Engineer: This site asks a binder to cover greasy residues while accommodating the charges around them. The target is a tautomerase cis-CaaD-like domain-containing protein from Actinomycetes.

Target sequence: MPFWRIHHPVGAYTDQDKEDFAKAITARYAAEMPAFYCDVFFYEVEKRNAFRGGEAVDNFVRLQVEHIARAIDGKVMQEFIMDMLTETIRPWLDGRGHDWEMSIGEMPAELWRVDGLTPPPFRSPAEKRWMKDNKSSPYDWTETVGLNADGQIVGLVDPRG

Starting minibinder: NDVEIMQYFKKILEADKQISEDEEEKEALQQAIEKIRDYLKSNGSTDDLKELKEDLEDIAEEYKDNDDVKNEVNWVIFPVEFLLKKREKN

The two are predicted to dock like this:
């Protein structure tokens, strides 16, 4: 589940900018996963509450991204993902003349809950239903045959025994 | 490296096809896999990559009433478009 925390100077983005920015980020993921998985939060930072190199700054945007449920594998795929996300977000960053920094962290799917539920495996019947409905819903173990980040099939075993 | 990227997407589509219980989806995924394979066997020119994009778009249009196919094929079209953009900047 992509979780984007965007810390930015007060006044850097209008309400319309935030809507457009969040939609552009969501569109990057929406062919791969349910759109509602993409959470984007904007945090306004008052002047003199942000520092780079020990100096107060008022034109800096920091983006912290968590990717939940999937690992980023291999240097080539990591560079590709970073390049695609960078090009998606530039219009609101250096395209607005802002200095910026982004990093992506990864969270194990087992340590996450979506509306109280464990996220279903990638490409599983449960995930496809969540994608179609654009919301979570309870699912049975028979709906959990899916893929890990390396494309290996998982979820073939009845957890009751 | 465009080759490694397209190999990754092909691997995922192959696994998607293996787990699918939808015969229409299996048929569409097999077509997409074959087009990616053709690209991987090619010289990997910009024209080869454009042909791959067009072929994937044709598959997405043919199966546009199947949401799973549409999403899965668009998921590959995005990286192909991005790779084409990178070549234009270089």
């Amino acid at each position: 589940m992509p979780f984007w925390r965007i810390h930015h100077p007060v006044g850097a983005y209008t309400d319309q900018d935030k809507e457009d920015f969040a939609k552009a980020i969501t569109a990057r993921y929406a062919a791969e996963m349910p759109a509602f998985y993409c959470d984007v939060f904007f945090y306004e930072v008052e002047k003199r509450n942000a520092f780079r190199g020990g100096e107060a700054v008022d034109n800096f945007v920091r983006l912290q991204v968590e990717h939940i449920a999937r690992a980023i594998d291999g240097k080539v795929m990591q560079e590709f993902i970073m390049d695609m996300l960078t090009e998606t977000i530039r219009p609101w960053l250096d395209g607005r003349g802002h200095d910026w920094e982004m990093s992506i962290g990864e969270m194990p799917a087992e340590l996450w809950r979506v509306d109280g539920l464990t996220p279903p495996p990638f490409r599983s019947p449960a995930e496809k239903r969540w994608m179609k409905d654009n919301k979570s819903s309870p699912y049975d173990w028979t709906e959990t045959v899916g893929l890990n980040a390396d494309g290996q099939i998982v979820g073939l075993v009845d957890p009751r025994g | 490296n465009d080759v490694e990227i397209m190999q990754y997407f092909k691997k995922i589509l192959e696994a998607d096809k293996q787990i699918s219980e939808d015969e229409e989806e299996k048929e569409a995924l097999q077509q997409a896999i074959e087009k990616i394979r053709d690209y991987l066997k090619s010289n990997g020119s910009t024209d080869d990559l454009k042909e791959l994009k067009e072929d994937l778009e044709d598959i997405a249009e043919e199966y546009k009433d199947n949401d799973d196919v549409k999403n899965e094929v668009n998921w590959v079209i995005f990286p192909v478009e991005f790779l084409l953009k990178k070549r234009e900047k270089n």

What does the binder face?

Analyst: The target presents a helical patch of V76, M77, F80 and M84, bordered by acidic D83 and E87. It also offers hydrophobic L147 and I153 on strands, and basic R70, R123 and K128. All structures and binding effects here are computed, so they are plausible estimates rather than measurements.

Engineer: Does F82Y, in the binder's fourth helix, hurt or help binding?

Analyst: Neither, in the prediction, so F82 stays. Both rings rest against target F80, D83, M84 and E87, and the added hydroxyl finds no new partner.

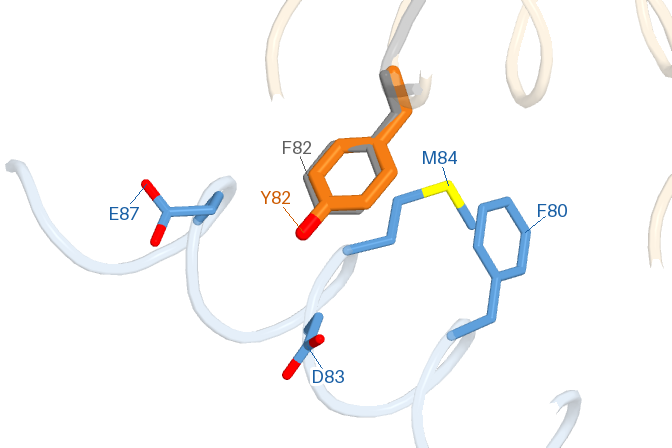
Binder change F82Y beside target F80, D83, M84 and E87, with the old side chain gray, the new one orange and target residues blue. Throughout, dashed lines are the polar contacts of just the one model drawn; some don't hold up in repeat predictions, and the text doesn't count them.

Engineer: Is binding diminished by I12Q, in the first helix?

Analyst: No, predicted binding is enhanced, and this variant becomes the baseline. I12 only grazes the target around R123 and L147, and Q12 has no steady contact here. Elsewhere, binder I19 trades target V145 for L147, binder E72 switches its salt bridge from K128 to R123, and binder W75 leaves F122. A polar residue may suit this loosely packed spot, but the contacts give no clear cause.

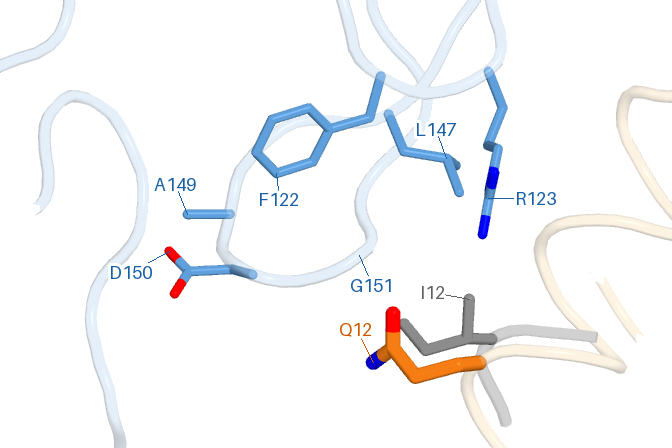
I12Q with target F122, R123, L147, A149, D150 and G151.

Engineer: My colleague thinks I19L, in the same helix, binds more poorly than the baseline. Is that true?

Analyst: The prediction agrees, so I19 stays. Isoleucine touches target R123, G146, L147 and I153, while leucine gains V145 but loses R123 and I153. The two are similarly greasy, so where the side chain branches probably matters.

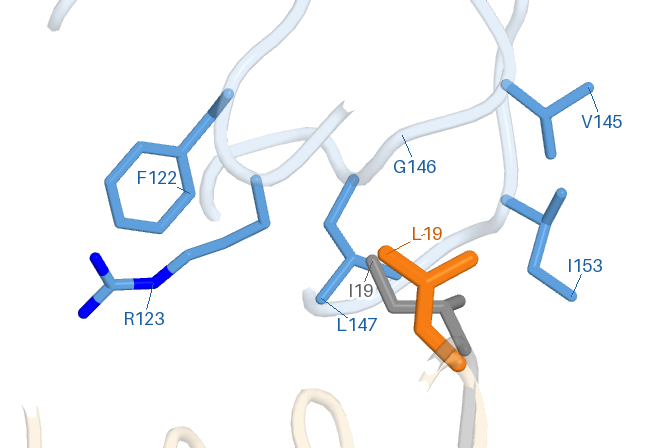
I19L with target F122, R123, V145, G146, L147 and I153.

Engineer: Does D16N, also in the first helix, leave binding better or worse?

Analyst: Predicted binding is about equal, and D16 stays. The amide still lies against target R123 but gives up the salt bridge, suggesting that this charge adds little.

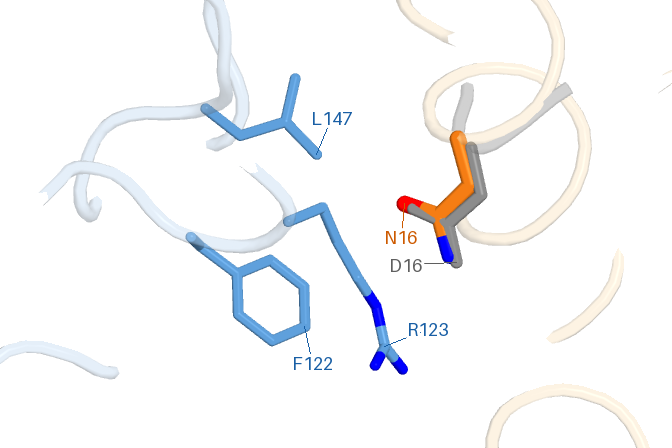
D16N with target F122, R123 and L147.

Engineer: Does F82W hurt or help?

Analyst: It hurts predicted binding and is dropped. Tryptophan keeps target F80 and D83, hydrogen bonding to the latter, but exchanges M84 and E87 for V76 and E79. Other contacts move too: binder W75 leaves target A31 for M84, and binder L83 loses target F80. The larger ring seems to force a less favorable seating.

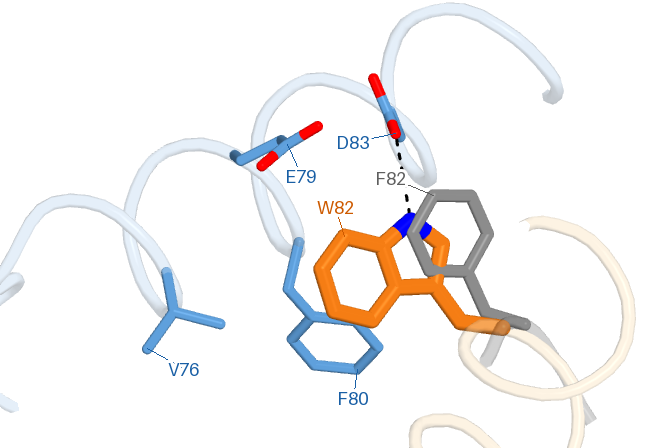
F82W, with the old binder laid onto the new pose, beside target V76, E79, F80 and D83.

Engineer: Is binding diminished in the F82L variant?

Analyst: Yes, the predicted loss is large, and F82 stays. Leucine retains target F80, D83 and M84 but falls short of E87, and binder W75 loses target A31. Taken with tyrosine and tryptophan, this suggests that a single flat aromatic ring fits best.

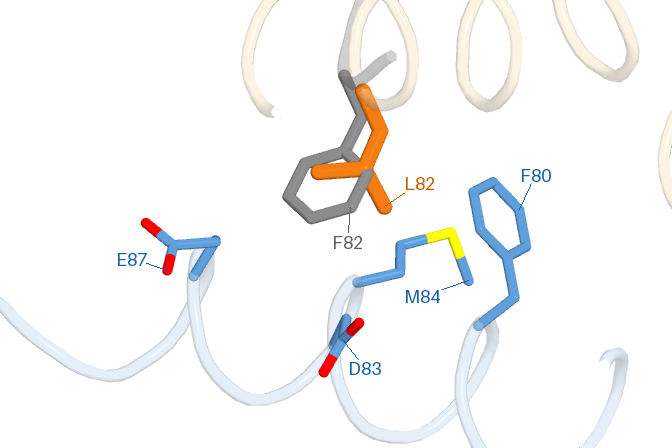
F82L with target F80, D83, M84 and E87.

Engineer: My colleague expects weaker binding from E72V, in the fourth helix. What is your opinion?

Analyst: Predicted binding is comparable, and the baseline holds. Valine keeps glutamate's contact with target R123 without the salt bridge, so that pairing appears dispensable.

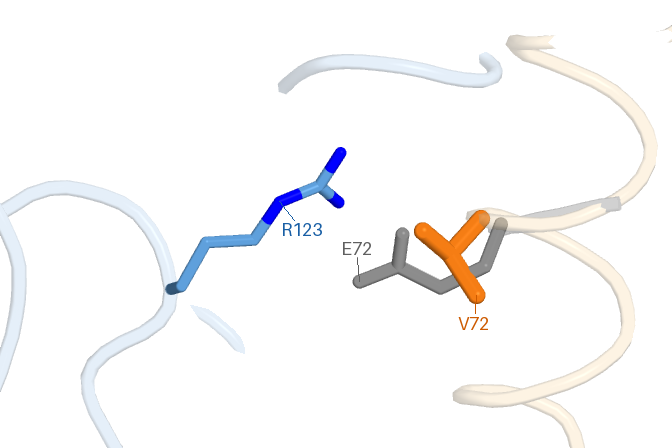
E72V with target R123.

Engineer: Is E72K better or worse than the baseline?

Analyst: Worse, as modelled, so it is dropped. Lysine puts a positive charge beside target R123, where glutamate offers a negative one. Binder I19 also loses R123, E25 its bridge to K128, and W75 its contact with A31. Repulsion plausibly unsettles the neighborhood, costing more than simply removing a charge.

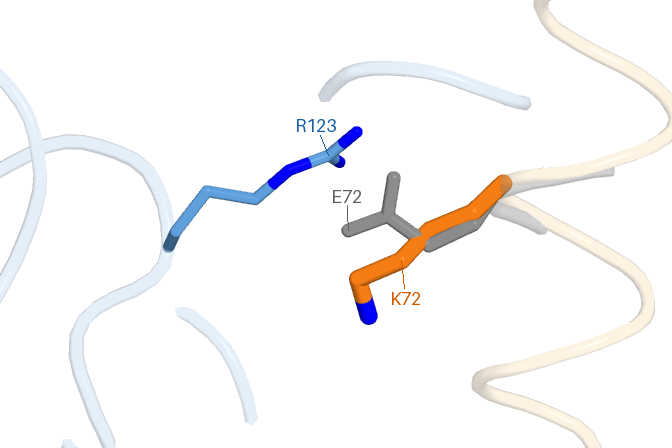
E72K with target R123.

Engineer: Does E72D hurt or help?

Analyst: Neither, by prediction, and E72 stays. The shorter acid lies less closely along target R123 but still forms the salt bridge, while binder W75 regains target F122.

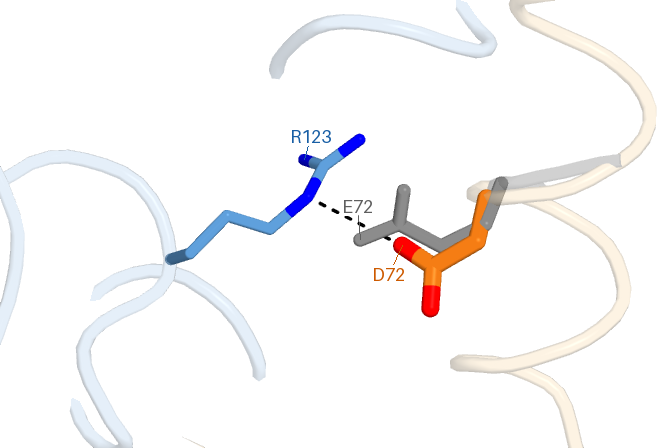
E72D with target R123.

Engineer: Is binding diminished by K85F, near the end of the fourth helix?

Analyst: No, it is predicted to be enhanced, and F85 joins Q12 in the baseline. Lysine has no lasting contact with the target, whereas phenylalanine settles against target E87. Even a glutamate has nonpolar carbons for a ring to cover, which may explain the gain.

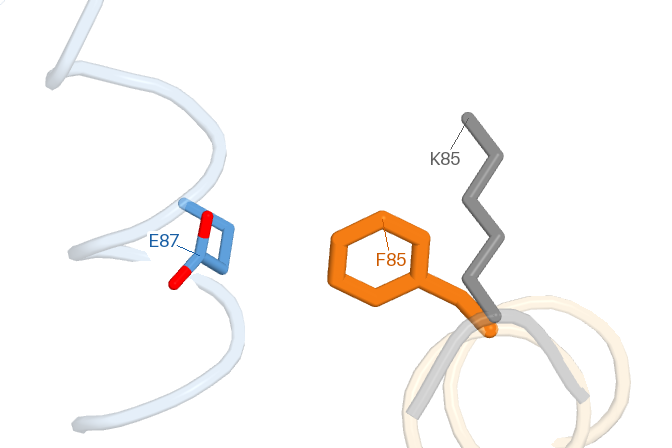
K85F with target E87.

Engineer: Does E25D, in the second helix, bind more poorly, as my colleague thinks?

Analyst: Yes, according to the prediction, so E25 stays. Glutamate forms a salt bridge with target K128, while aspartate makes no steady contact. It has the same charge but, one carbon shorter, apparently lacks the reach.

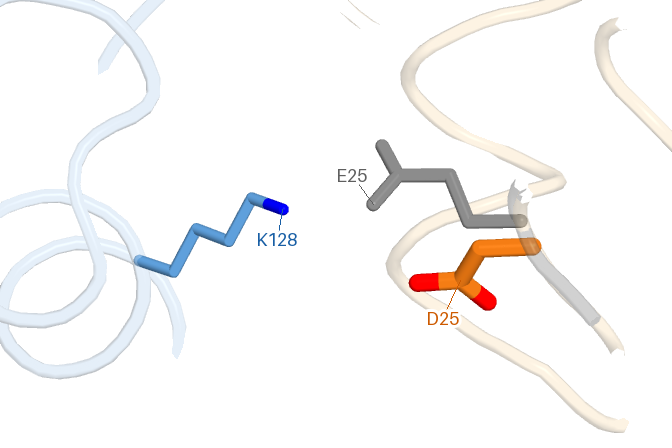
E25D with target K128.

Engineer: Does K86R, in the fourth helix, leave binding better or worse?

Analyst: Modelled binding looks about equal, and K86 stays. Either base pairs with target D83. Binder I5 loses target V76 at no evident cost.

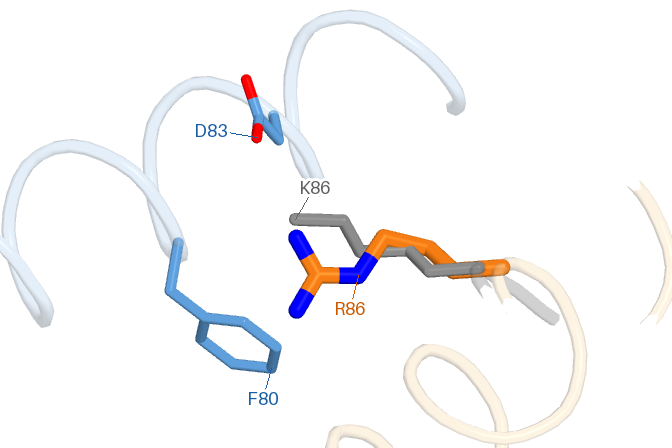
K86R with target F80 and D83.

Engineer: Does E25Q hurt or help?

Analyst: It hurts in the prediction and is dropped. Glutamine reaches target K128, but a hydrogen bond replaces the salt bridge. Binder E72 also loses its bridge to R123, and binder K89 comes near the like charge of target R90. Together with E25D, this suggests that the position needs both length and charge.

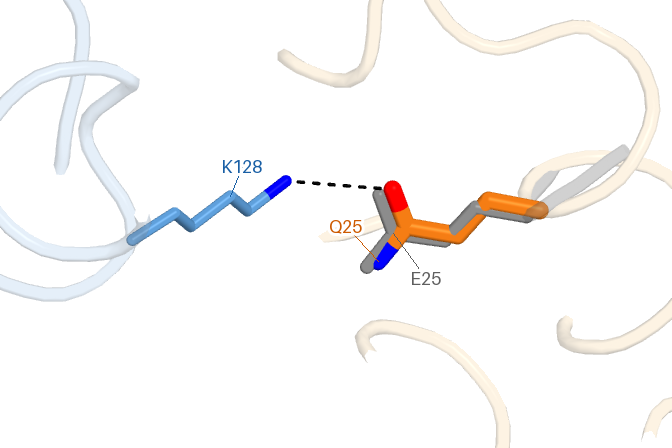
E25Q with target K128.

Engineer: Is binding diminished by F78M, in the fourth helix?

Analyst: No, predicted binding is undiminished, though no better, so F78 stays. The ring touches target A31, while methionine lies against R28 and M84. One nonpolar contact seems able to replace another here.

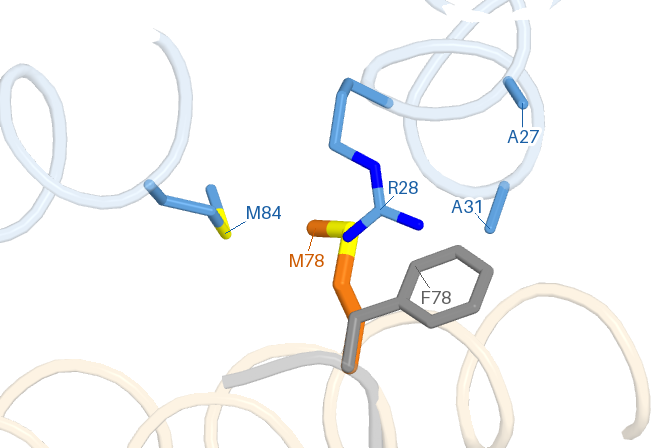
F78M with target A27, R28, A31 and M84.

Engineer: My colleague suspects that E72Y binds more poorly than the baseline. Do you agree?

Analyst: Yes, predicted binding is weaker, and E72 stays. Tyrosine still touches target R123 and trades the salt bridge for a hydrogen bond to K128, which also pairs with binder D68. Since valine does without the charge, bulk may be the trouble, though the contacts do not establish it.

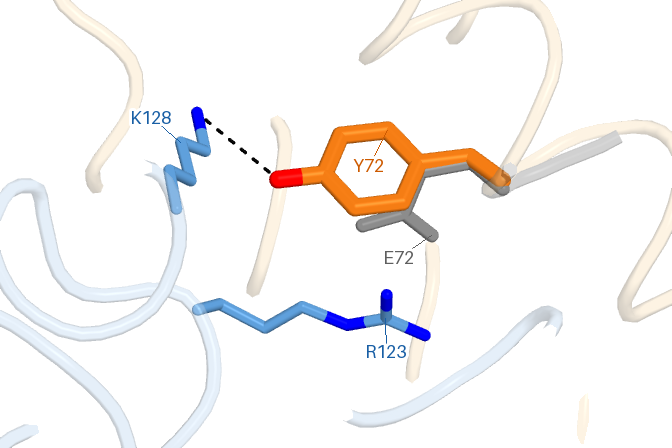
E72Y with target R123 and K128.

Engineer: Is D16E better or worse?

Analyst: Neither; predicted binding is about equal, and D16 stays. In this baseline, aspartate bridges target R70 and R123, while glutamate keeps only R123. Binder E72 switches from R123 to K128, and W75 gains target F122. The charges seem to swap partners with little net effect.

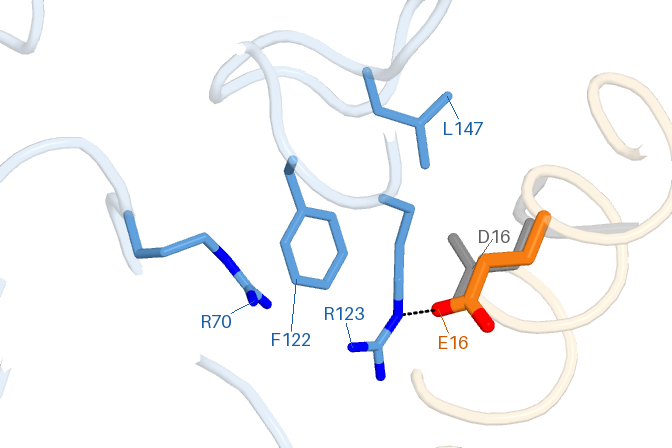
D16E with target R70, F122, R123 and L147.

Engineer: Which design is best overall?

Analyst: The one carrying I12Q and K85F, which is predicted to bind far better than the start. Its interface is modelled with confidence, and in it Q12 hydrogen bonds to target R70.

Final sequence: NDVEIMQYFKKQLEADKQISEDEEEKEALQQAIEKIRDYLKSNGSTDDLKELKEDLEDIAEEYKDNDDVKNEVNWVIFPVEFLLFKREKN

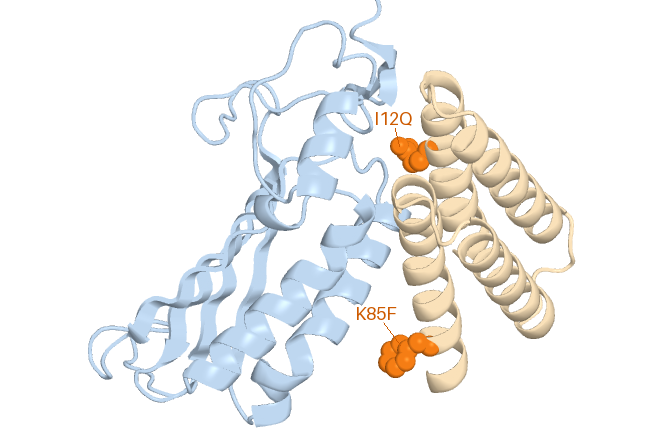
The final complex, target pale blue and binder pale orange, with the changed side chains Q12 and F85 as orange spheres.

Engineer: What does this target want from a binder?

Analyst: The predictions favor a single aromatic ring at binder position 82, over target F80 and M84, and phenylalanine at 85 against target E87. They favor isoleucine at 19 against target L147 and I153, glutamate at 25 to reach target K128, and glutamine over isoleucine at 12. Binder I5, Y8, W75, P79 and L83 supply further packing, though no variant tests them.

There is more freedom elsewhere on the binder: an acid or asparagine at 16, an acid or valine at 72, phenylalanine or methionine at 78, and either lysine or arginine at 86. The predictions argue against tryptophan and especially leucine at 82, leucine at 19, a shorter or neutral side chain at 25, and a positive charge or bulky ring at 72, beside target R123.